User: The target is hydrogenase maturation factor HypA from Candidatus Venteria ishoeyi.

Target sequence: MHELAICQALIQQLETISRAHQQATIAVVHLQMGPLSGVVPALLADAFPIASAGTSAQDALLKITEGPLRVRCSTCGAETDARINKLICGACGDWHTTLISGDELLLERVELDVDDS

Starting binder: MRRILIDTREEVLANYIFGSKEMFESFFAWFQEEQKEYYEEAGGGDREEYEDQIKYQFKQLEKRWKKRFKIRL

Structure prediction before any mutation:
Amino acid sequence: MHELAICQALIQQLETISRAHQQATIAVVHLQMGPLSGVVPALLADAFPIASAGTSAQDALLKITEGPLRVRCSTCGAETDARINKLICGACGDWHTTLISGDELLLERVELDVDDS
Amino acid sequence: MRRILIDTREEVLANYIFGSKEMFESFFAWFQEEQKEYYEEAGGGDREEYEDQIKYQFKQLEKRWKKRFKIRL
């Protein structure tokens, strides 16, 4: 359910981009998803053609890549990779960490087909 | 037709919709359940320390989201 709402918001952003580029057809959409985004990539991919139907993105290829899950340690200062269920410092094992990345859903880039006639 | 690439690097607007207190609490419930599954699969350990860790990590995420999304949690 909320994956469809996310796709609807994404489509609004894509339509804004299309309008800004001469009503261009959206060809490829590149998303980066962090593991802590709370979104399931496969469900998002299933919802995308539903949300995109009838829009400039209706035939677009959705490419999802996983973004890094990284933390900064308050104790030793190291920045290391972490896991969704183990947000600890990879250098010293302390759990007093803050998130550098891993909770985002990022529209990285868009490929457009622009009519030049 | 020509193919052009636009480097957008924009957060999806759905994050603003999900930045409410109710949505973040739902995310926390999901996050907490995920931790319990892995904790139990790993054979357990110091539950009180693990719960302190989860509470701390949730607070850090809350601070981060308040700042990023201009939404009151």

Model: All structures and binding effects here are computed predictions, not experimental measurements.

User: What does T8M+E34I do to the binder?

Model: It ranks higher and becomes the current lead. Binder M8 gives up threonine's hydrogen bonds to the backbone of target L107 and E108 but reaches target I17 and V110, nonpolar partners that plausibly suit methionine. Binder I34, like E34, rests against target I84. Either swap could be responsible.

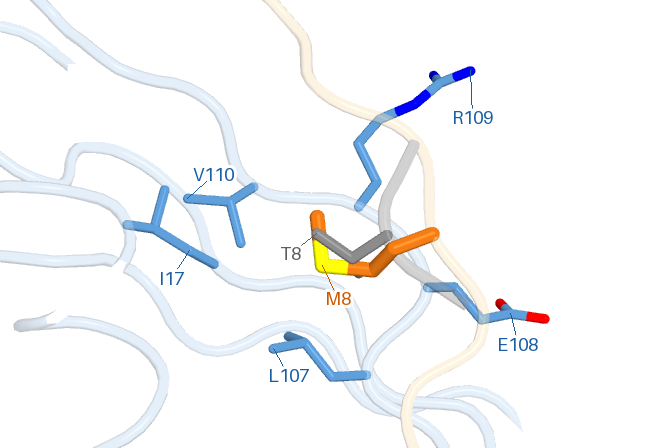
T8M, with the old side chain gray, the new orange, and target I17 and L107 through V110 blue. Dashes in these pictures mark polar contacts in a single prediction; the description keeps to bonds found in a majority of the models.

User: And L13N+G44D?

Model: Predicted binding is about the same, so the lead stays. Binder L13 lies against target I6 and L105, whereas polar N13 only grazes target A9 and Q13. Binder position 44 makes no lasting contact either way.

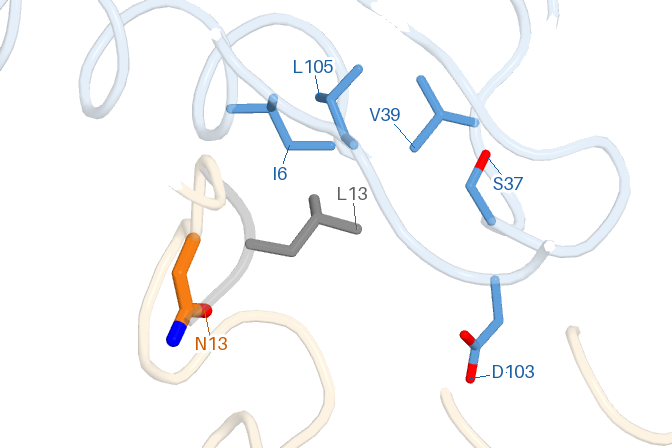
L13N near target I6 and L105.

User: What about V12Y+L13M+R64I?

Model: This step ranks far lower. Binder Y12 and M13 lose their hold on target I6, L10 and L105, perhaps because tyrosine is too bulky. Uncharged binder I64 cannot keep arginine's salt bridge to target D103.

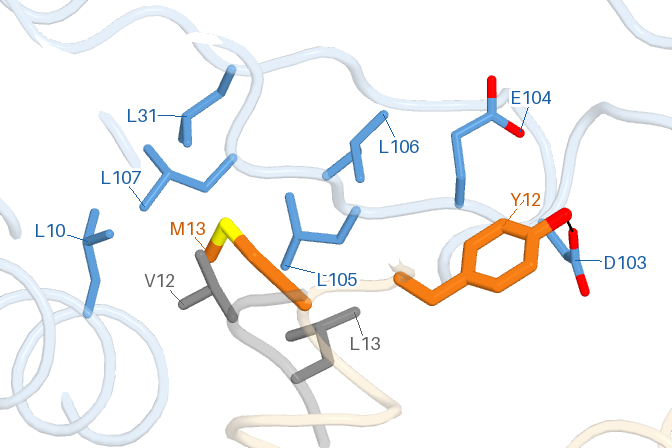
V12Y+L13M near target L10 and L105, with the old binder overlaid on the new pose.

User: How does M1N+Q53Y+R68M fare?

Model: The modelled interface improves, and all three swaps carry forward. In the binder's third helix, Y53 keeps glutamine's contact with target W95 and adds packing against target L87 and a hydrogen bond to its backbone. That may outweigh looser contact at binder N1 and the lost salt bridge from binder R68 to target D103.

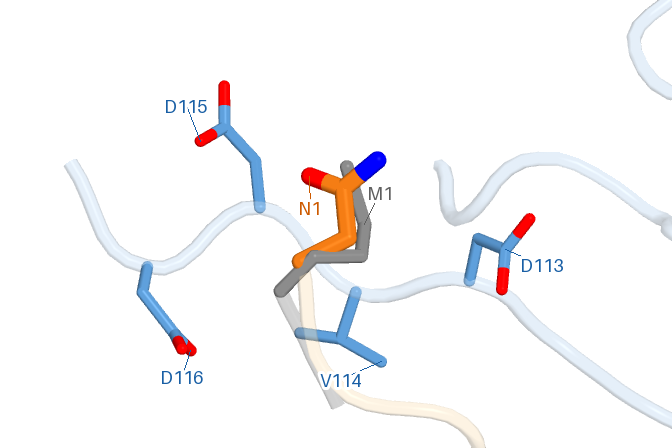
M1N beside target D113 through D116.

User: What happens with Y16M+M68E?

Model: The ranking is essentially unchanged, and the lead stands. Binder M16 still touches target A5 and A9 but loses I6. Binder M68 only brushes target D103, so E68 has little contact to lose.

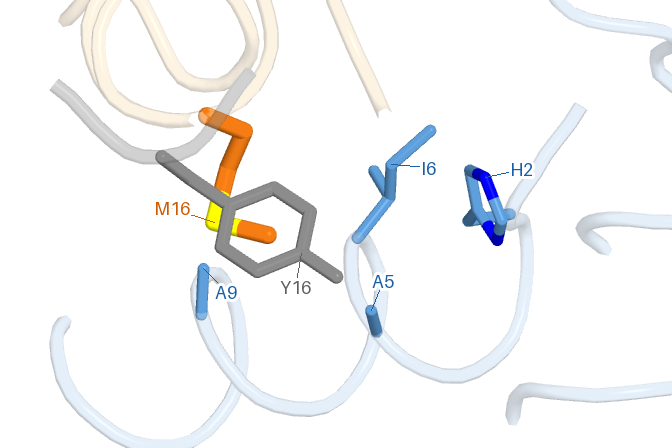
Y16M near target A5, I6 and A9.

User: And Y38Q+Y56W?

Model: Predicted binding is stronger, making this the current lead. Binder W56 keeps tyrosine's contacts with target W95 and H96 and hydrogen-bonds to the backbone of target T97, as its ring NH allows. Binder Q38 meets target N85 where Y38 meets K86. Neither swap is assessed alone.

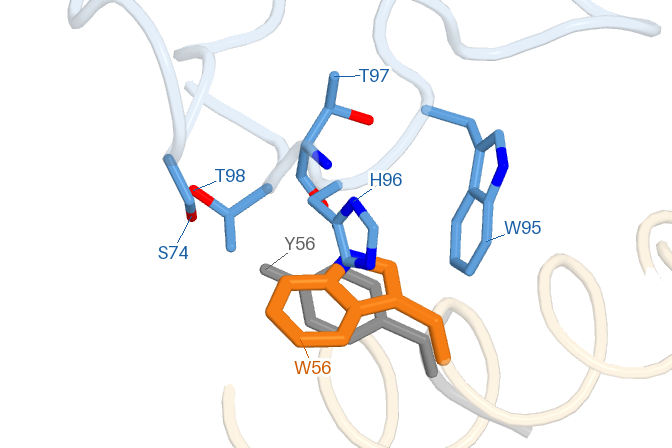
Y56W beside target W95, H96 and T97.

User: What does M23K+R64H do?

Model: It ranks far lower, with no reliable bound arrangement predicted. Binder M23 has no stable target contact, but binder R64 bonds to the backbone of target L99 and I100 and pairs with D103. Shorter, mostly neutral histidine probably cannot substitute, though M23K may contribute.

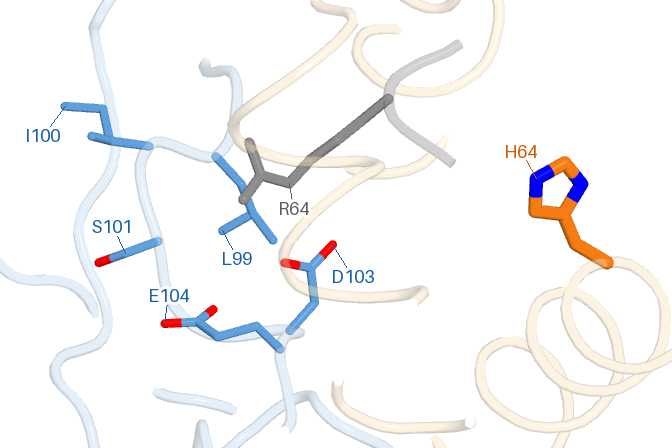
R64H overlaid on the earlier design's pose, near target L99, I100 and D103.

User: How about E11R+L13F+Q57F?

Model: The modelled interface deteriorates sharply, and the binder shifts. Its R11 and F13 both lose target L105. Binder F57, with no polar side-chain group, forfeits glutamine's hydrogen bonds to target W95 and T97.

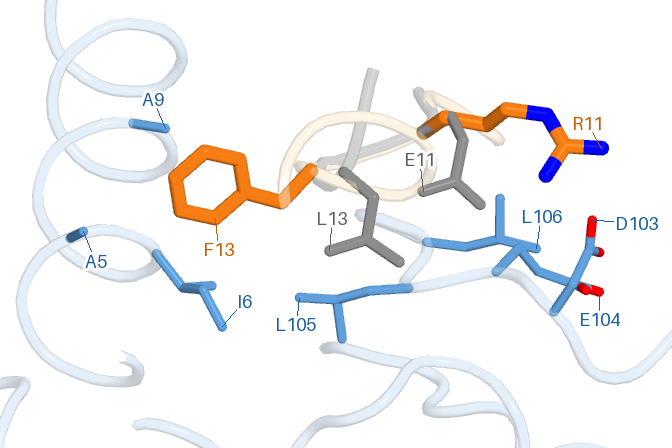
E11R+L13F near target I6 and E104 through L106.

User: And R2K+M8T+V12I?

Model: This step is expected to hurt. Binder T8 regains its hydrogen bonds but loses target I17 and V110, consistent with methionine fitting better. Binder K2 keeps the backbone bond to target V114, and binder I12 adds target L107, so the cause remains uncertain.

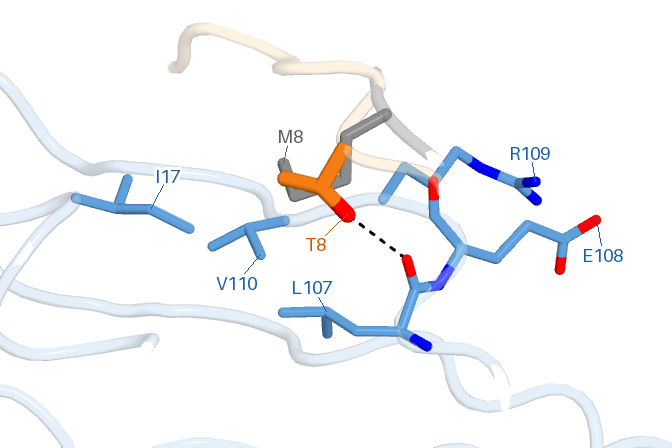
M8T beside target I17 and L107 through V110.

User: What comes of F27V+Q35P?

Model: Predicted binding is much weaker. Binder P35 loses glutamine's hydrogen bond to the backbone of target I84 and its contact with N85; proline may also distort the binder's second helix. Binder V27 loses only faint contacts with target L36 and S37.

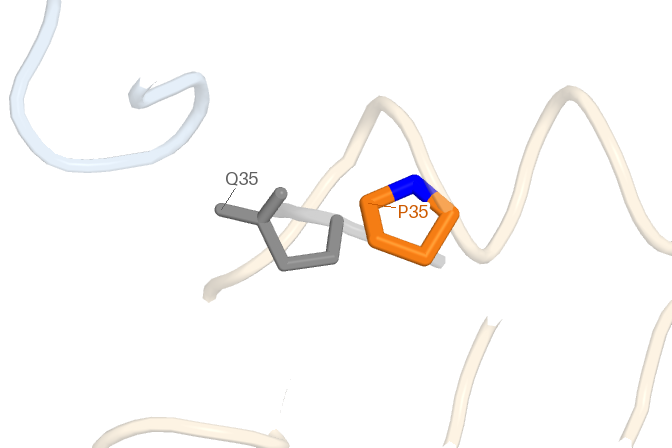
Q35P, with the old binder overlaid on the new pose.

User: And R2Y+E11I+W30N?

Model: It ranks about level, so the lead is retained. Binder I11 loses target L105, and the small binder N30 loses target L36 and I84. New packing may compensate, including binder Y2 against target V114 and D116.

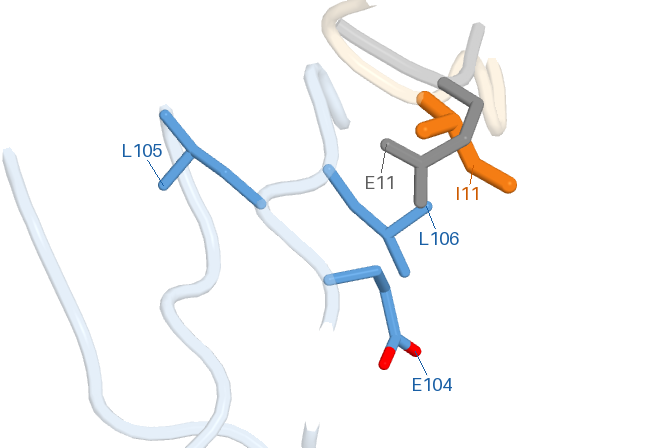
E11I beside target E104, L105 and L106.

User: What about N1R+W30Q?

Model: The modelled interaction gets much weaker. Binder R1 only skims target V114, and binder Q30 loses tryptophan's contacts with target L36, G38 and I84. Since the previous step tolerates losing that tryptophan, these contacts don't explain so large a drop.

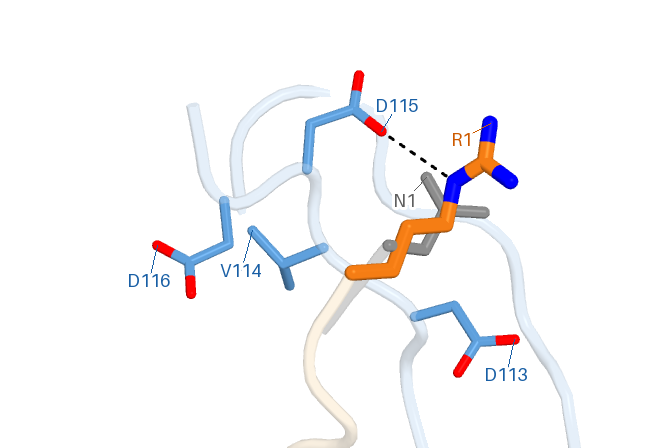
N1R near target V114, D115 and D116.

User: How does V12I+L13N do?

Model: It ranks lower. Binder I12 adds contacts with target A9 and L31, while binder N13 leaves target I6 and L105. L13N is tolerated in an earlier pairing and both steps containing V12I lose ground, hinting that the smaller valine fits better.

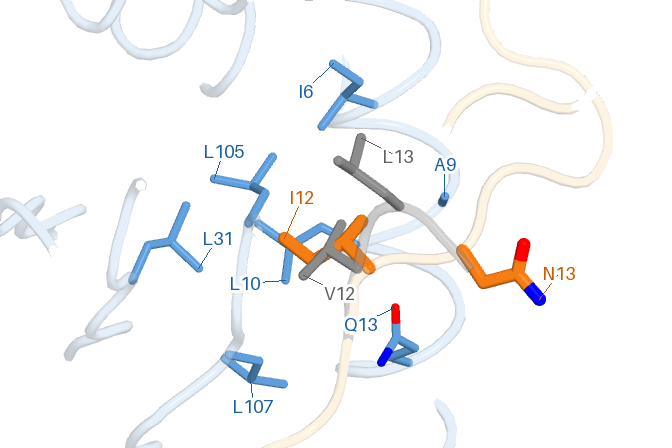
V12I+L13N among target I6, A9, L10, L31 and L105.

User: And R9G+G44D?

Model: Predicted binding is weaker. Binder G9 gains a backbone bond to target L107 but loses arginine's salt bridge to target E108, and may loosen the loop. Binder D44 again lacks a lasting contact, making R9G the likelier cause.

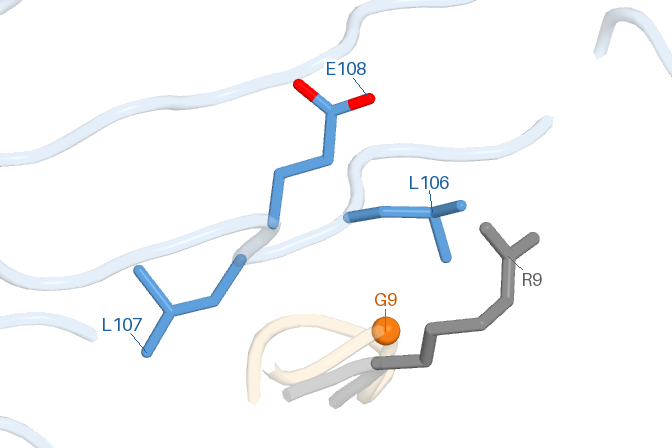
R9G beside target L106, L107 and E108.

User: What does L13I+Q38E+L61G do?

Model: The modelled interface deteriorates. Binder E38 gains a salt bridge to target R83, but binder I13 loses target L105 and binder G61 loses target L99. Glycine may also destabilize the helix carrying binder R64.

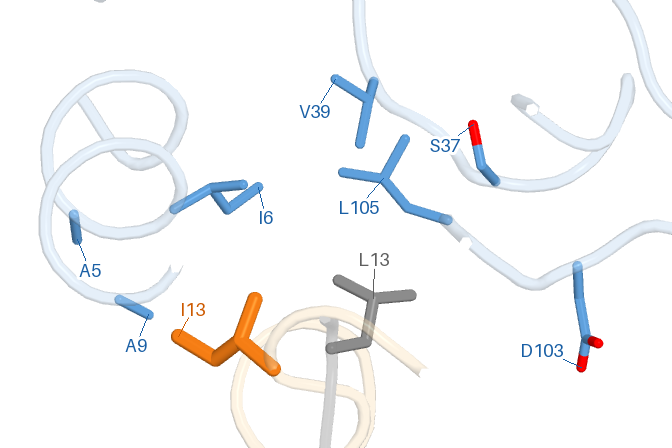
L13I near target I6, A9 and L105.

User: And D7A+E49D?

Model: These swaps are expected to hurt. Binder A7 cannot form aspartate's salt bridge to target R109. Binder D49 loses glutamate's hydrogen bond to target W95, plausibly because it is shorter.

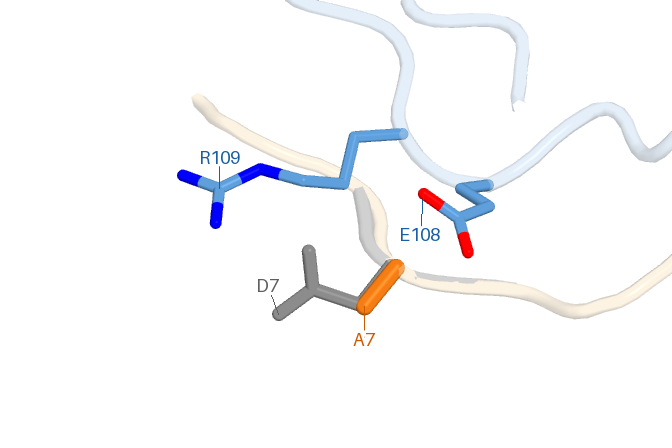
D7A beside target E108 and R109.

User: Which design is best overall?

Model: The lead carrying M1N+T8M+E34I+Y38Q+Q53Y+Y56W+R68M, which ranks far higher than the start and has a confidently predicted interface.

Final binder: NRRILIDMREEVLANYIFGSKEMFESFFAWFQEIQKEQYEEAGGGDREEYEDYIKWQFKQLEKRWKKMFKIRL

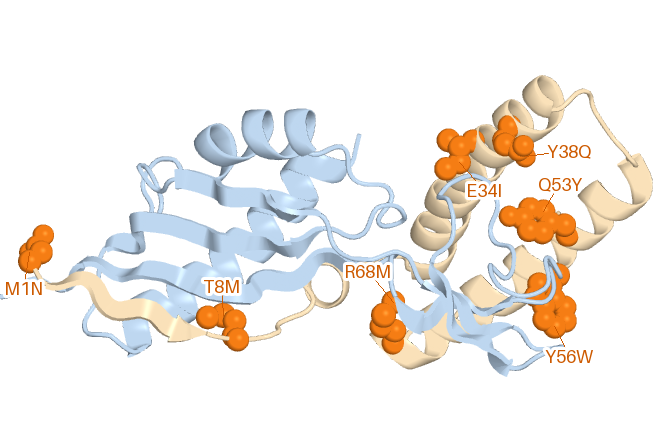
The final complex, with the target pale blue, the binder pale orange and changed side chains as orange spheres.

User: What does this target want from a binder?

Model: The predictions favor an opening strand and loop that pair with the target's backbone from L105 to V114, with binder D7 and R9 meeting the opposite charges of target R109 and E108. Nearby, they favor long, nonpolar M8 and compact V12 on the binder.

In the binder's later helices, they favor aromatic Y53 and W56 around target W95, hydrogen-bonding Q35, E49 and Q57, nonpolar L61 against target L99, and long, positive R64 against target D103.

They disfavor proline or glycine at these helical contacts, extra bulk at binder position 12, and removing the polar bonds of binder Q35, Q57 or R64. Because every step combines swaps, each single-position preference is an inference.